Student: Which surface of the target does this nanobody cover? The target is the gamma subunit of bacterial sarcosine oxidase.

Target sequence: MVNRSSALKGFYQRGSFNAGGQAGVILEEIPNLLLMQIATWPDNVKLVTSELEKKYGIEETRLLNGRVVFGDNIALLRITPLTWWCYGAPTLFEILPQHGTSLDISHSFVHVRLSGYAVRLCLNRLIAIDLRPSNCPPGSVFSTTLHHVGVTIWHSQDGFELFIPRGFACDVWTMLHDTAEQFGLEIV

Starting nanobody: QVQLVESGGGLVQAGGSLRLSCAVSGRTSSIVLLGWFRQAPGKEREFVATIIEVLRRTLYADSVKGRFTISRDTAKNMVFLQMNSLKIEDTALYYCAVNSRREAGSADDEDSYDYWGQGTQVTVSS

Predicted complex (target, then binder):
């Protein structure tokens, strides 16, 4: 029997922190992450793209590196030219080994959401990415470092979705908490 | 490819409740956002509430948060807006809208929605 509890279980309390009125930042752990990595060999990118489109009902899309497209109850994130993350799929994408790999990475990460009117200011205290809408519109995804921890960040319709390596989840959470508190923090 | 028909509008006293329904037909498997907008006389159309399918989340305009609840019956292809504690300011033509393009902008931006219903009138009296 494999324990599937979050790396953050019991680590934090919900509530308001330094928020005299409306909190500037809302921090939330999103439970029950479903996340899968699909990687392909360079010669098979077109084939694997077509298979993903068929599987998830994605039509006529040119999913560029650093962008996200939606399928049937999933989001497909183009992480690198050879790698996709599929968010929300309950079953593994089947791929022949000669075409690429498909790996359930749900257990390898913690999913945290940041939102609120000060979220960009808060994040820019920790990462050196231009988060203005002109550079980072909704549907942007990128990997960066947060105090030497590699994280993947997706600007969704509901804020910024952070995927944090399980082994560093508590450290990153603490840095997010401490930084966000400067703007008034609500942990929901 | 998607058709939307609203119903449930009407006249209601301030403080009362009303439930709007939106029947969704056609190519429903492609829907990313399902939401409600409203337009009061002489004003621009404004965001009310939406469901973001893949995130399994709801988003509400500040003016309605705590009073309105959006929900979906996937089996019947219906979207609902339960409106409680209605105010005179809620008087408007209410539209159901969806985004089916698979590349969505902000969920509260009307330009993110590509299919719209004809609207149902809600009138709140004192």
């Amino acid at each position: 029997m494999v324990n599937r509890s979050s790396a953050l279980k019991g680590f934090y309390q919900r509530g308001s922190f330094n928020a005299g009125g409306q909190a500037g930042v809302i921090l939330e752990e999103i439970p029950n992450l479903l996340l899968m990595q699909i990687a392909t060999w360079p010669d098979n990118v077109k084939l694997v793209t077509s298979e993903l489109e068929k599987k998830y009902g994605i039509e006529e899309t040119r999913l560029l590196n650093g962008r996200v497209v939606f399928g049937d109850n999933i989001a497909l994130l183009r992480i690198t030219p050879l790698t996709w993350w599929c968010y929300g799929a309950p079953t593994l994408f089947e791929i022949l080994p000669q075409h690429g790999t498909s790996l359930d990475i749900s257990h390898s990460f913690v999913h945290v959401r940041l939102s609120g009117y000060a979220v960009r200011l808060c994040l820019n205290r920790l990462i050196a990415i231009d988060l203005r809408p002109s550079n980072c519109p909704p549907g942007s995804v990128f990997s960066t470092t947060l105090h030497h921890v590699g994280v993947t960040i997706w600007h969704s319709q509901d804020g910024f979705e952070l995927f944090i390596p399980r082994g560093f989840a508590c450290d990153v959470w603490t840095m997010l908490h401490d930084t966000a508190e400067q703007f008034g923090l609500e942990i929901v | 490819q998607v058709q939307l028909v609203e119903s449930g509008g009407g006249l209601v006293q301030a403080g009362g409740s009303l439930r709007l329904s939106c029947a969704v037909s056609g190519r429903t498997s492609s829907i990313v956002l399902l939401g409600w907008f409203r337009q009061a006389p002489g004003k621009e159309r404004e965001f009310v509430a939406t469901i973001i399918e893949v995130l399994r989340r709801t988003l509400y305009a500040d003016s309605v948060k705590g009073r309105f609840t959006i929900s979906r019956d996937t089996a019947k292809n219906m979207v609902f807006l339960q409106m409680n504690s209605l105010k005179i300011e809620d008087t408007a033509l209410y539209y159901c809208a969806v985004n089916s393009r698979r590349e969505a902008g902000s969920a509260d931006d009307e330009d993110s929605y590509d299919y719209w219903g004809q609207g149902t009138q809600v009138t709140v009296s004192s």

Tutor: Mostly strands and loops. Target F70, I74 and W154 offer nonpolar surface to binder V32, V54 and L55. Target Q157 and D158 meet binder I52, while the acidic E59 and D72 pair with binder R27 and R102. Numbering is sequential along each chain, with no antibody scheme. Structures and outcomes alike are computed, not measured: each binding change reflects how a model judges that variant's interface.

Student: Each variant is compared with the best so far, the reference. How about the binder swaps S to H at position 29 and I to T at position 52?

Tutor: The predicted effect is strongly negative, with no reliable binding pose. In CDR1, S29 only grazes target D72, while in CDR2, I52 rests against Q157 and D158. Smaller, polar threonine may lose that packing, but either swap could be responsible.

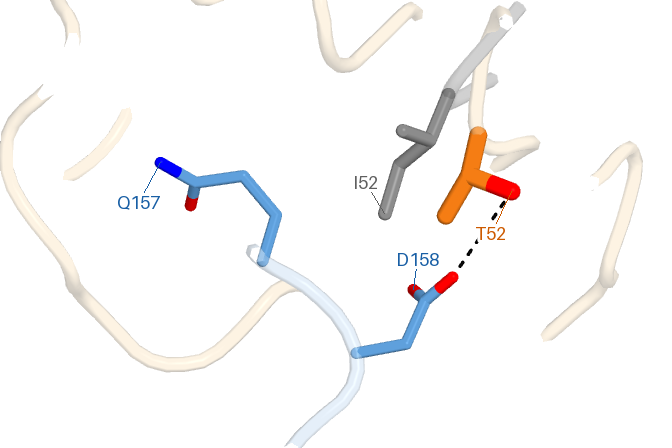
I to T at position 52 near target Q157 and D158, with the old side chain gray, the new one orange and target residues blue. Only one of the repeated predictions is pictured each time, with dashes for its possible hydrogen bonds; the description keeps to bonds found in a majority of the models.

Student: And S to Y at position 106, in CDR3?

Tutor: It outperforms the start by a wide margin in silico and becomes the reference. Serine hardly reaches target P138, whereas tyrosine lies against P138 and H155 and hydrogen-bonds to R120. The ring probably covers surface that serine leaves bare. Binder L59 also gains contact with target D158.

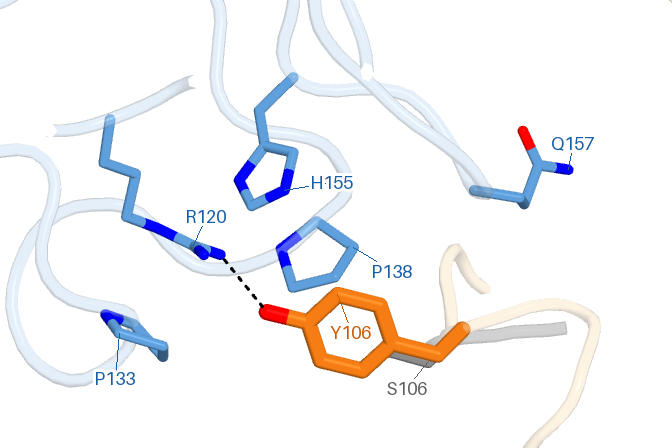
S to Y at position 106, with target R120, P138 and H155.

Student: R to L at position 102, with E to R at position 103?

Tutor: That ranks far worse, and the model cannot place it confidently. In CDR3, R102 pairs with target D72, hydrogen-bonds to the G57 backbone and lies along F70 and G71. Leucine cannot make those polar links, and reversing E103's charge may turn its salt bridge with target R62 into repulsion.

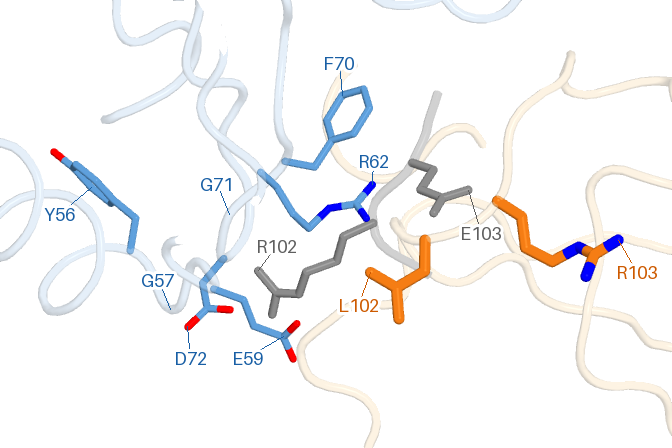
R to L at position 102 and E to R at position 103, laid onto the reference pose near target R62, F70 and D72.

Student: What does A to P at position 104 do?

Tutor: It is predicted to be tolerated, with about the same rank, so the reference stays. Alanine touches target P138. Proline instead meets F70 and Q157, with a backbone hydrogen bond to Q157, apparently an even trade.

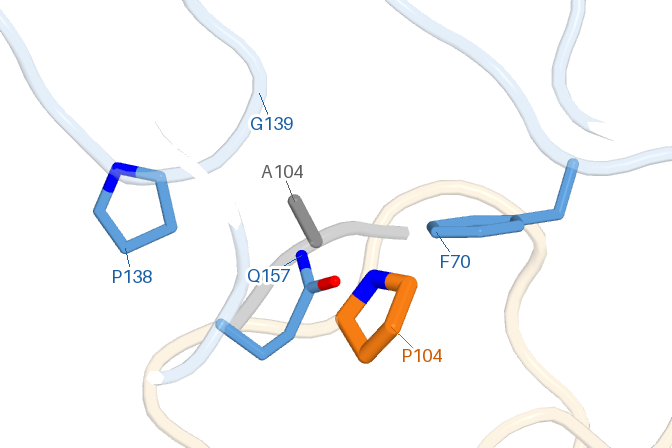
A to P at position 104, with target F70, P138 and Q157.

Student: R to L at both positions 101 and 102?

Tutor: Predicted affinity decreases sharply, and no dependable pose emerges. R101 only skims target R62, so losing R102's polar links is the likelier cause, though neither swap is isolated.

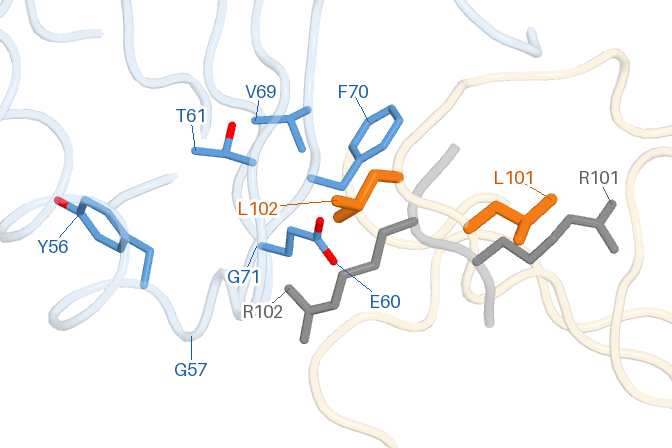
R to L at positions 101 and 102, with target G57, F70 and G71.

Student: V to W at position 32, with R to K at position 102?

Tutor: The pair underperforms badly in silico. Tryptophan keeps valine's contact with target F70 and adds Q157, but lysine holds none of arginine's contacts steadily. Positive charge alone may not reproduce that network, or the bulky tryptophan may disturb the fit.

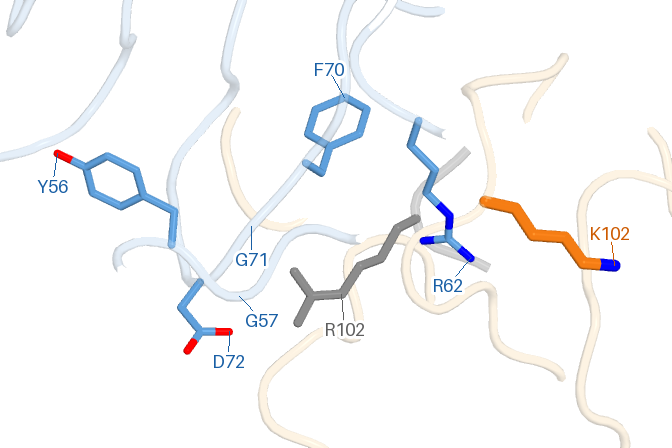
R to K at position 102, with target G57, F70 and D72.

Student: A to P at position 104, with Y to P at position 106?

Tutor: This is predicted to be very damaging, leaving the pose uncertain. Proline at 104 is neutral alone, which points to position 106. Proline there removes the ring that meets target P138 and H155, and it restricts the backbone.

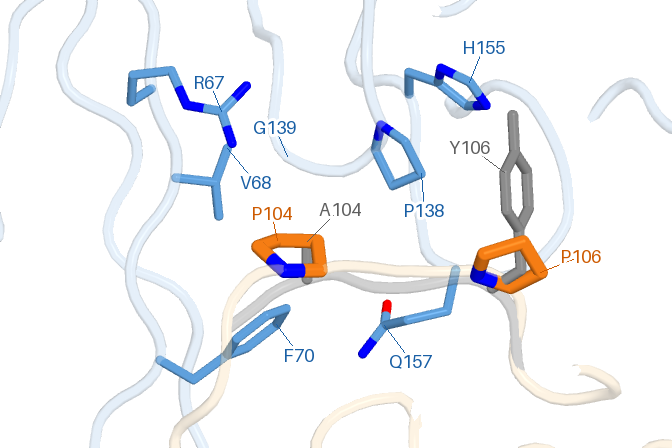
A to P at position 104 and Y to P at position 106, laid onto the reference pose near target F70, P138 and H155.

Student: V to Q at position 32, with Y to G at position 106?

Tutor: It ranks much worse. Glutamine retains target F70 and adds a hydrogen bond to the G71 backbone. Glycine merely brushes P138 and Q157, and binder A107 loses its backbone pairing with Q157. Losing the ring plausibly outweighs the new bond.

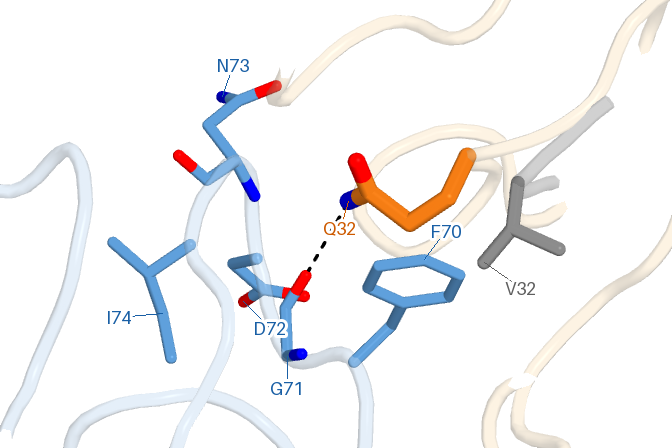
V to Q at position 32, with target F70 and G71.

Student: A to P at position 104, with D to R at position 108?

Tutor: Predicted affinity increases, and both swaps enter the reference. Proline again moves from target P138 to F70 and Q157. D108 has no stable partner, but arginine forms a salt bridge with target D158. Since the proline alone is neutral, that charge pairing probably supplies the gain, although the swaps could cooperate.

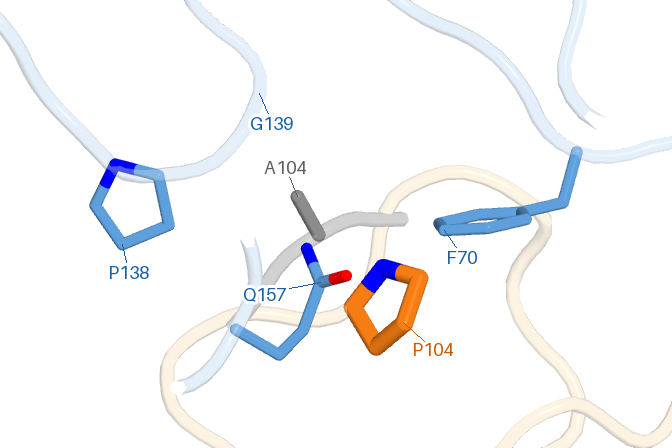
A to P at position 104, with target F70, P138 and Q157.

Student: R to L at position 56, with A to T at position 107?

Tutor: The predicted effect is heavily negative, without a trustworthy pose. In CDR2, R56 is only at the edge of target P31 and N32. A107 sits against Q157, backbone bonded to backbone, so branched threonine might crowd it. The pair leaves that unresolved.

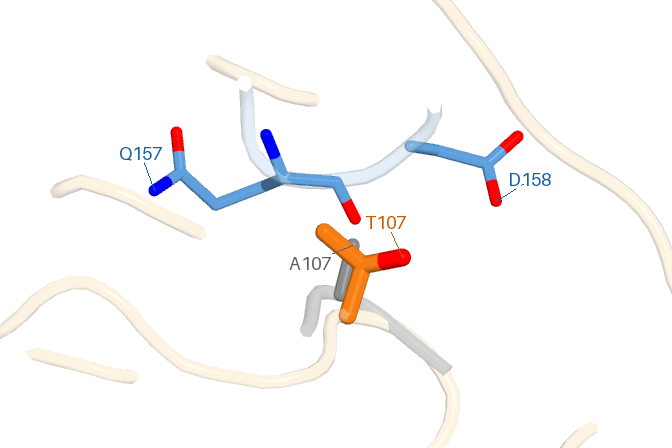
A to T at position 107, laid onto the reference pose near target Q157 and D158.

Student: E to V at position 53, with E to L at position 110?

Tutor: This is predicted to be advantageous, and both carry into the reference. Position 53 just grazes target N73 before and after, and 110 has no lasting contact either way. Binder P104 shifts onto P138 and G139, while some backbone hydrogen bonds disappear. The contacts don't explain the gain, though shedding two negative charges might suit this acidic site.

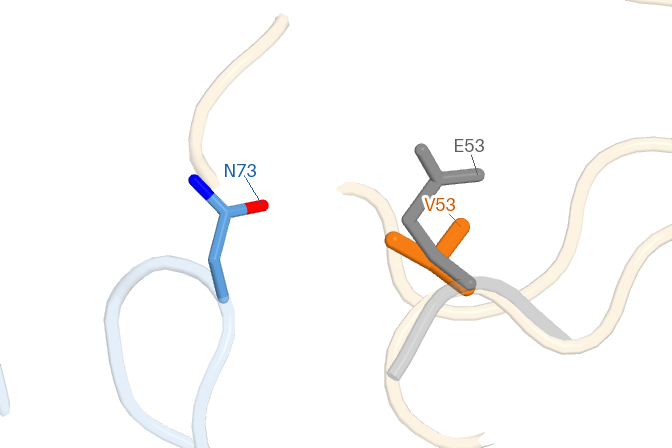
E to V at position 53, beside target N73.

Student: I to H at position 52, with R to A at position 102?

Tutor: It ranks about level, so the reference stands. Histidine keeps isoleucine's contact with target Q157, hydrogen-bonds to it and reaches F70. Alanine loses the D72 salt bridge but touches V69 and pairs with the F70 backbone, while binder E103 gains a salt bridge to target R67. These gains may offset the losses, so R102 is not indispensable in every setting.

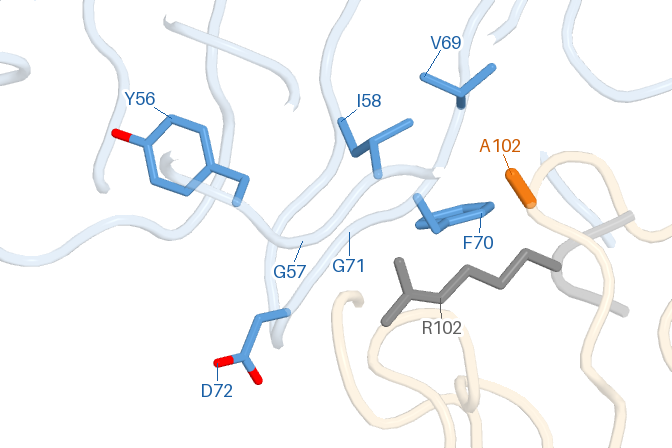
R to A at position 102, with target V69, F70 and D72.

Student: I to V at position 52, alone?

Tutor: It underperforms in silico. Valine is one carbon shorter and scarcely touches target Q157, where isoleucine packs. This position seems to need enough reach, which histidine has and threonine would lack.

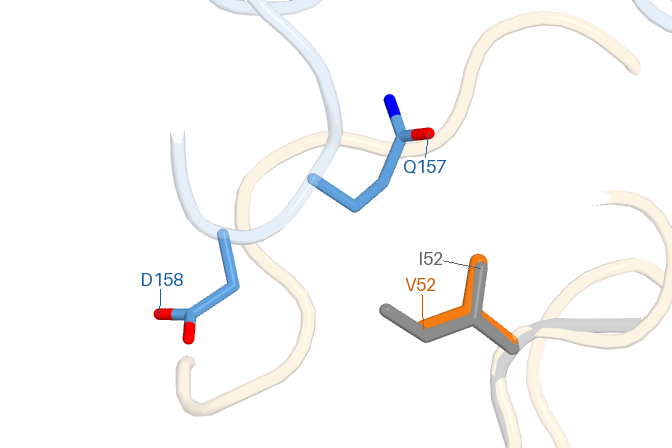
I to V at position 52, with target Q157 and D158.

Student: L to Y at position 55, with G to F at position 105?

Tutor: Predicted affinity decreases steeply, and no convincing pose remains. In CDR2, L55 nestles against target Y87, W154 and E161, while G105 in CDR3 passes lightly by P138 and Q157. Either new ring could be too bulky.

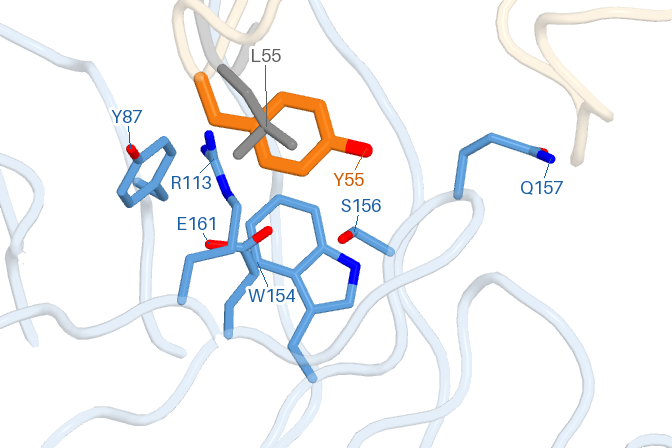
L to Y at position 55, with target Y87, W154 and E161.

Student: P to T at position 104, with A to V at position 107?

Tutor: These rank far worse. Threonine leaves target P138 and G139 for F70 and a hydrogen bond to Q157. Valine still touches Q157 but loses alanine's backbone-to-backbone pairing, and binder R57 loses its salt bridge with D158. Branching at 107 may again be unwelcome, though it never appears alone.

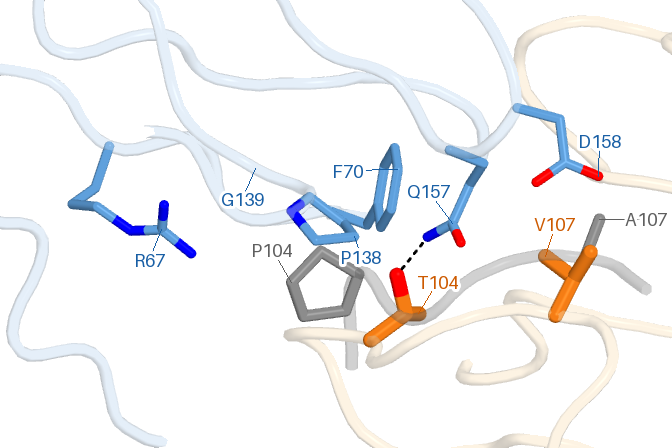
P to T at position 104 and A to V at position 107, with target F70, P138 and Q157.

Student: N to D at position 99, with Y to K at position 106?

Tutor: The model predicts severe damage and finds no secure pose. N99, in CDR3, has no steady target contact, though a charge there could affect the loop. Flexible lysine probably cannot replace the flat ring against target P138 and H155, and it brings positive charge near R120.

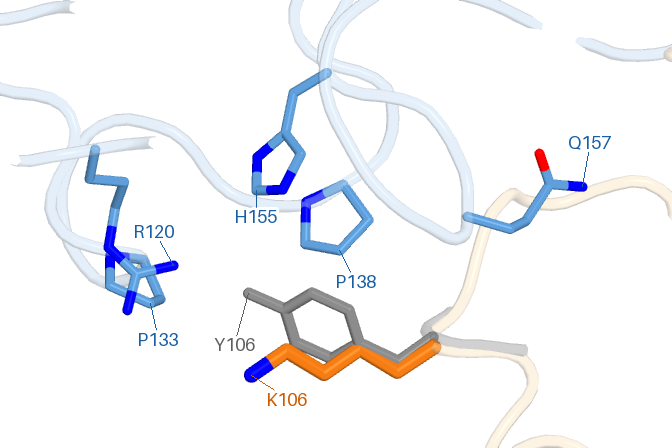
Y to K at position 106, laid onto the reference pose near target R120, P138 and H155.

Student: P to A at position 104, with Y to L at position 106?

Tutor: The predicted effect is large and negative. Alanine keeps target P138 and trades G139 for F70. Leucine keeps P138 but loses H155, and binder R108 loses its salt bridge with D158. Alanine and proline rank alike earlier, so the missing ring is the stronger suspect.

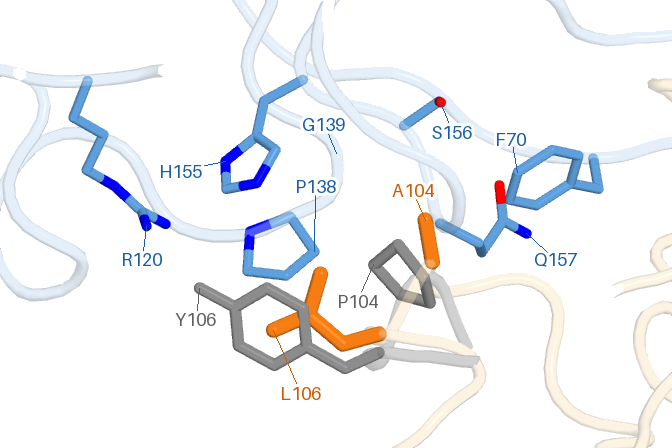
P to A at position 104 and Y to L at position 106, with target F70, P138 and H155.

Student: Which design is best overall?

Tutor: The one carrying V53, P104, Y106, R108 and L110. It ranks far better than the start, with a confidently predicted interface.

Final nanobody: QVQLVESGGGLVQAGGSLRLSCAVSGRTSSIVLLGWFRQAPGKEREFVATIIVVLRRTLYADSVKGRFTISRDTAKNMVFLQMNSLKIEDTALYYCAVNSRREPGYARDLDSYDYWGQGTQVTVSS

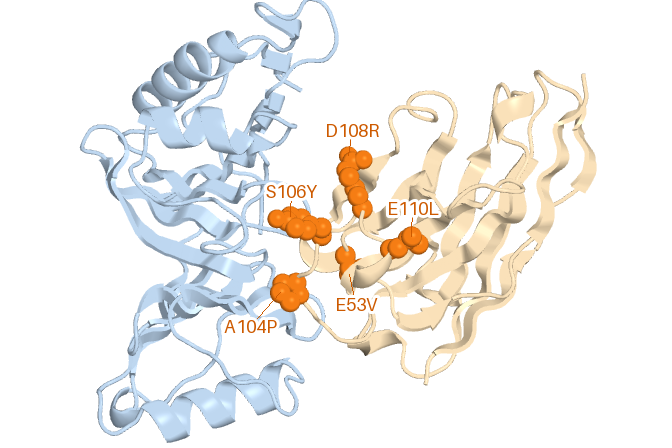
The final complex, with the target pale blue, the binder pale orange and side chains that differ from the start as orange spheres.

Student: So what does this target want from a binder?

Tutor: The predictions favor tyrosine at 106 against target P138 and H155, arginine at 108 beside D158, and a side chain at 52 long enough to reach Q157. Arginine at 102 suits D72 and the nearby backbone, although alanine is tolerated alongside H52. Binder V32, V54 and L55 cover the nonpolar surface around target F70 and W154, while binder R27 and R57 pair with target E59 and D158. Uncharged residues at 53 and 110 are favored as a pair. The predictions disfavor shortening 52 and, on evidence from paired swaps, removing the ring at 106, putting leucine or lysine at 102, branching at 107, or adding rings at 55 and 105 together.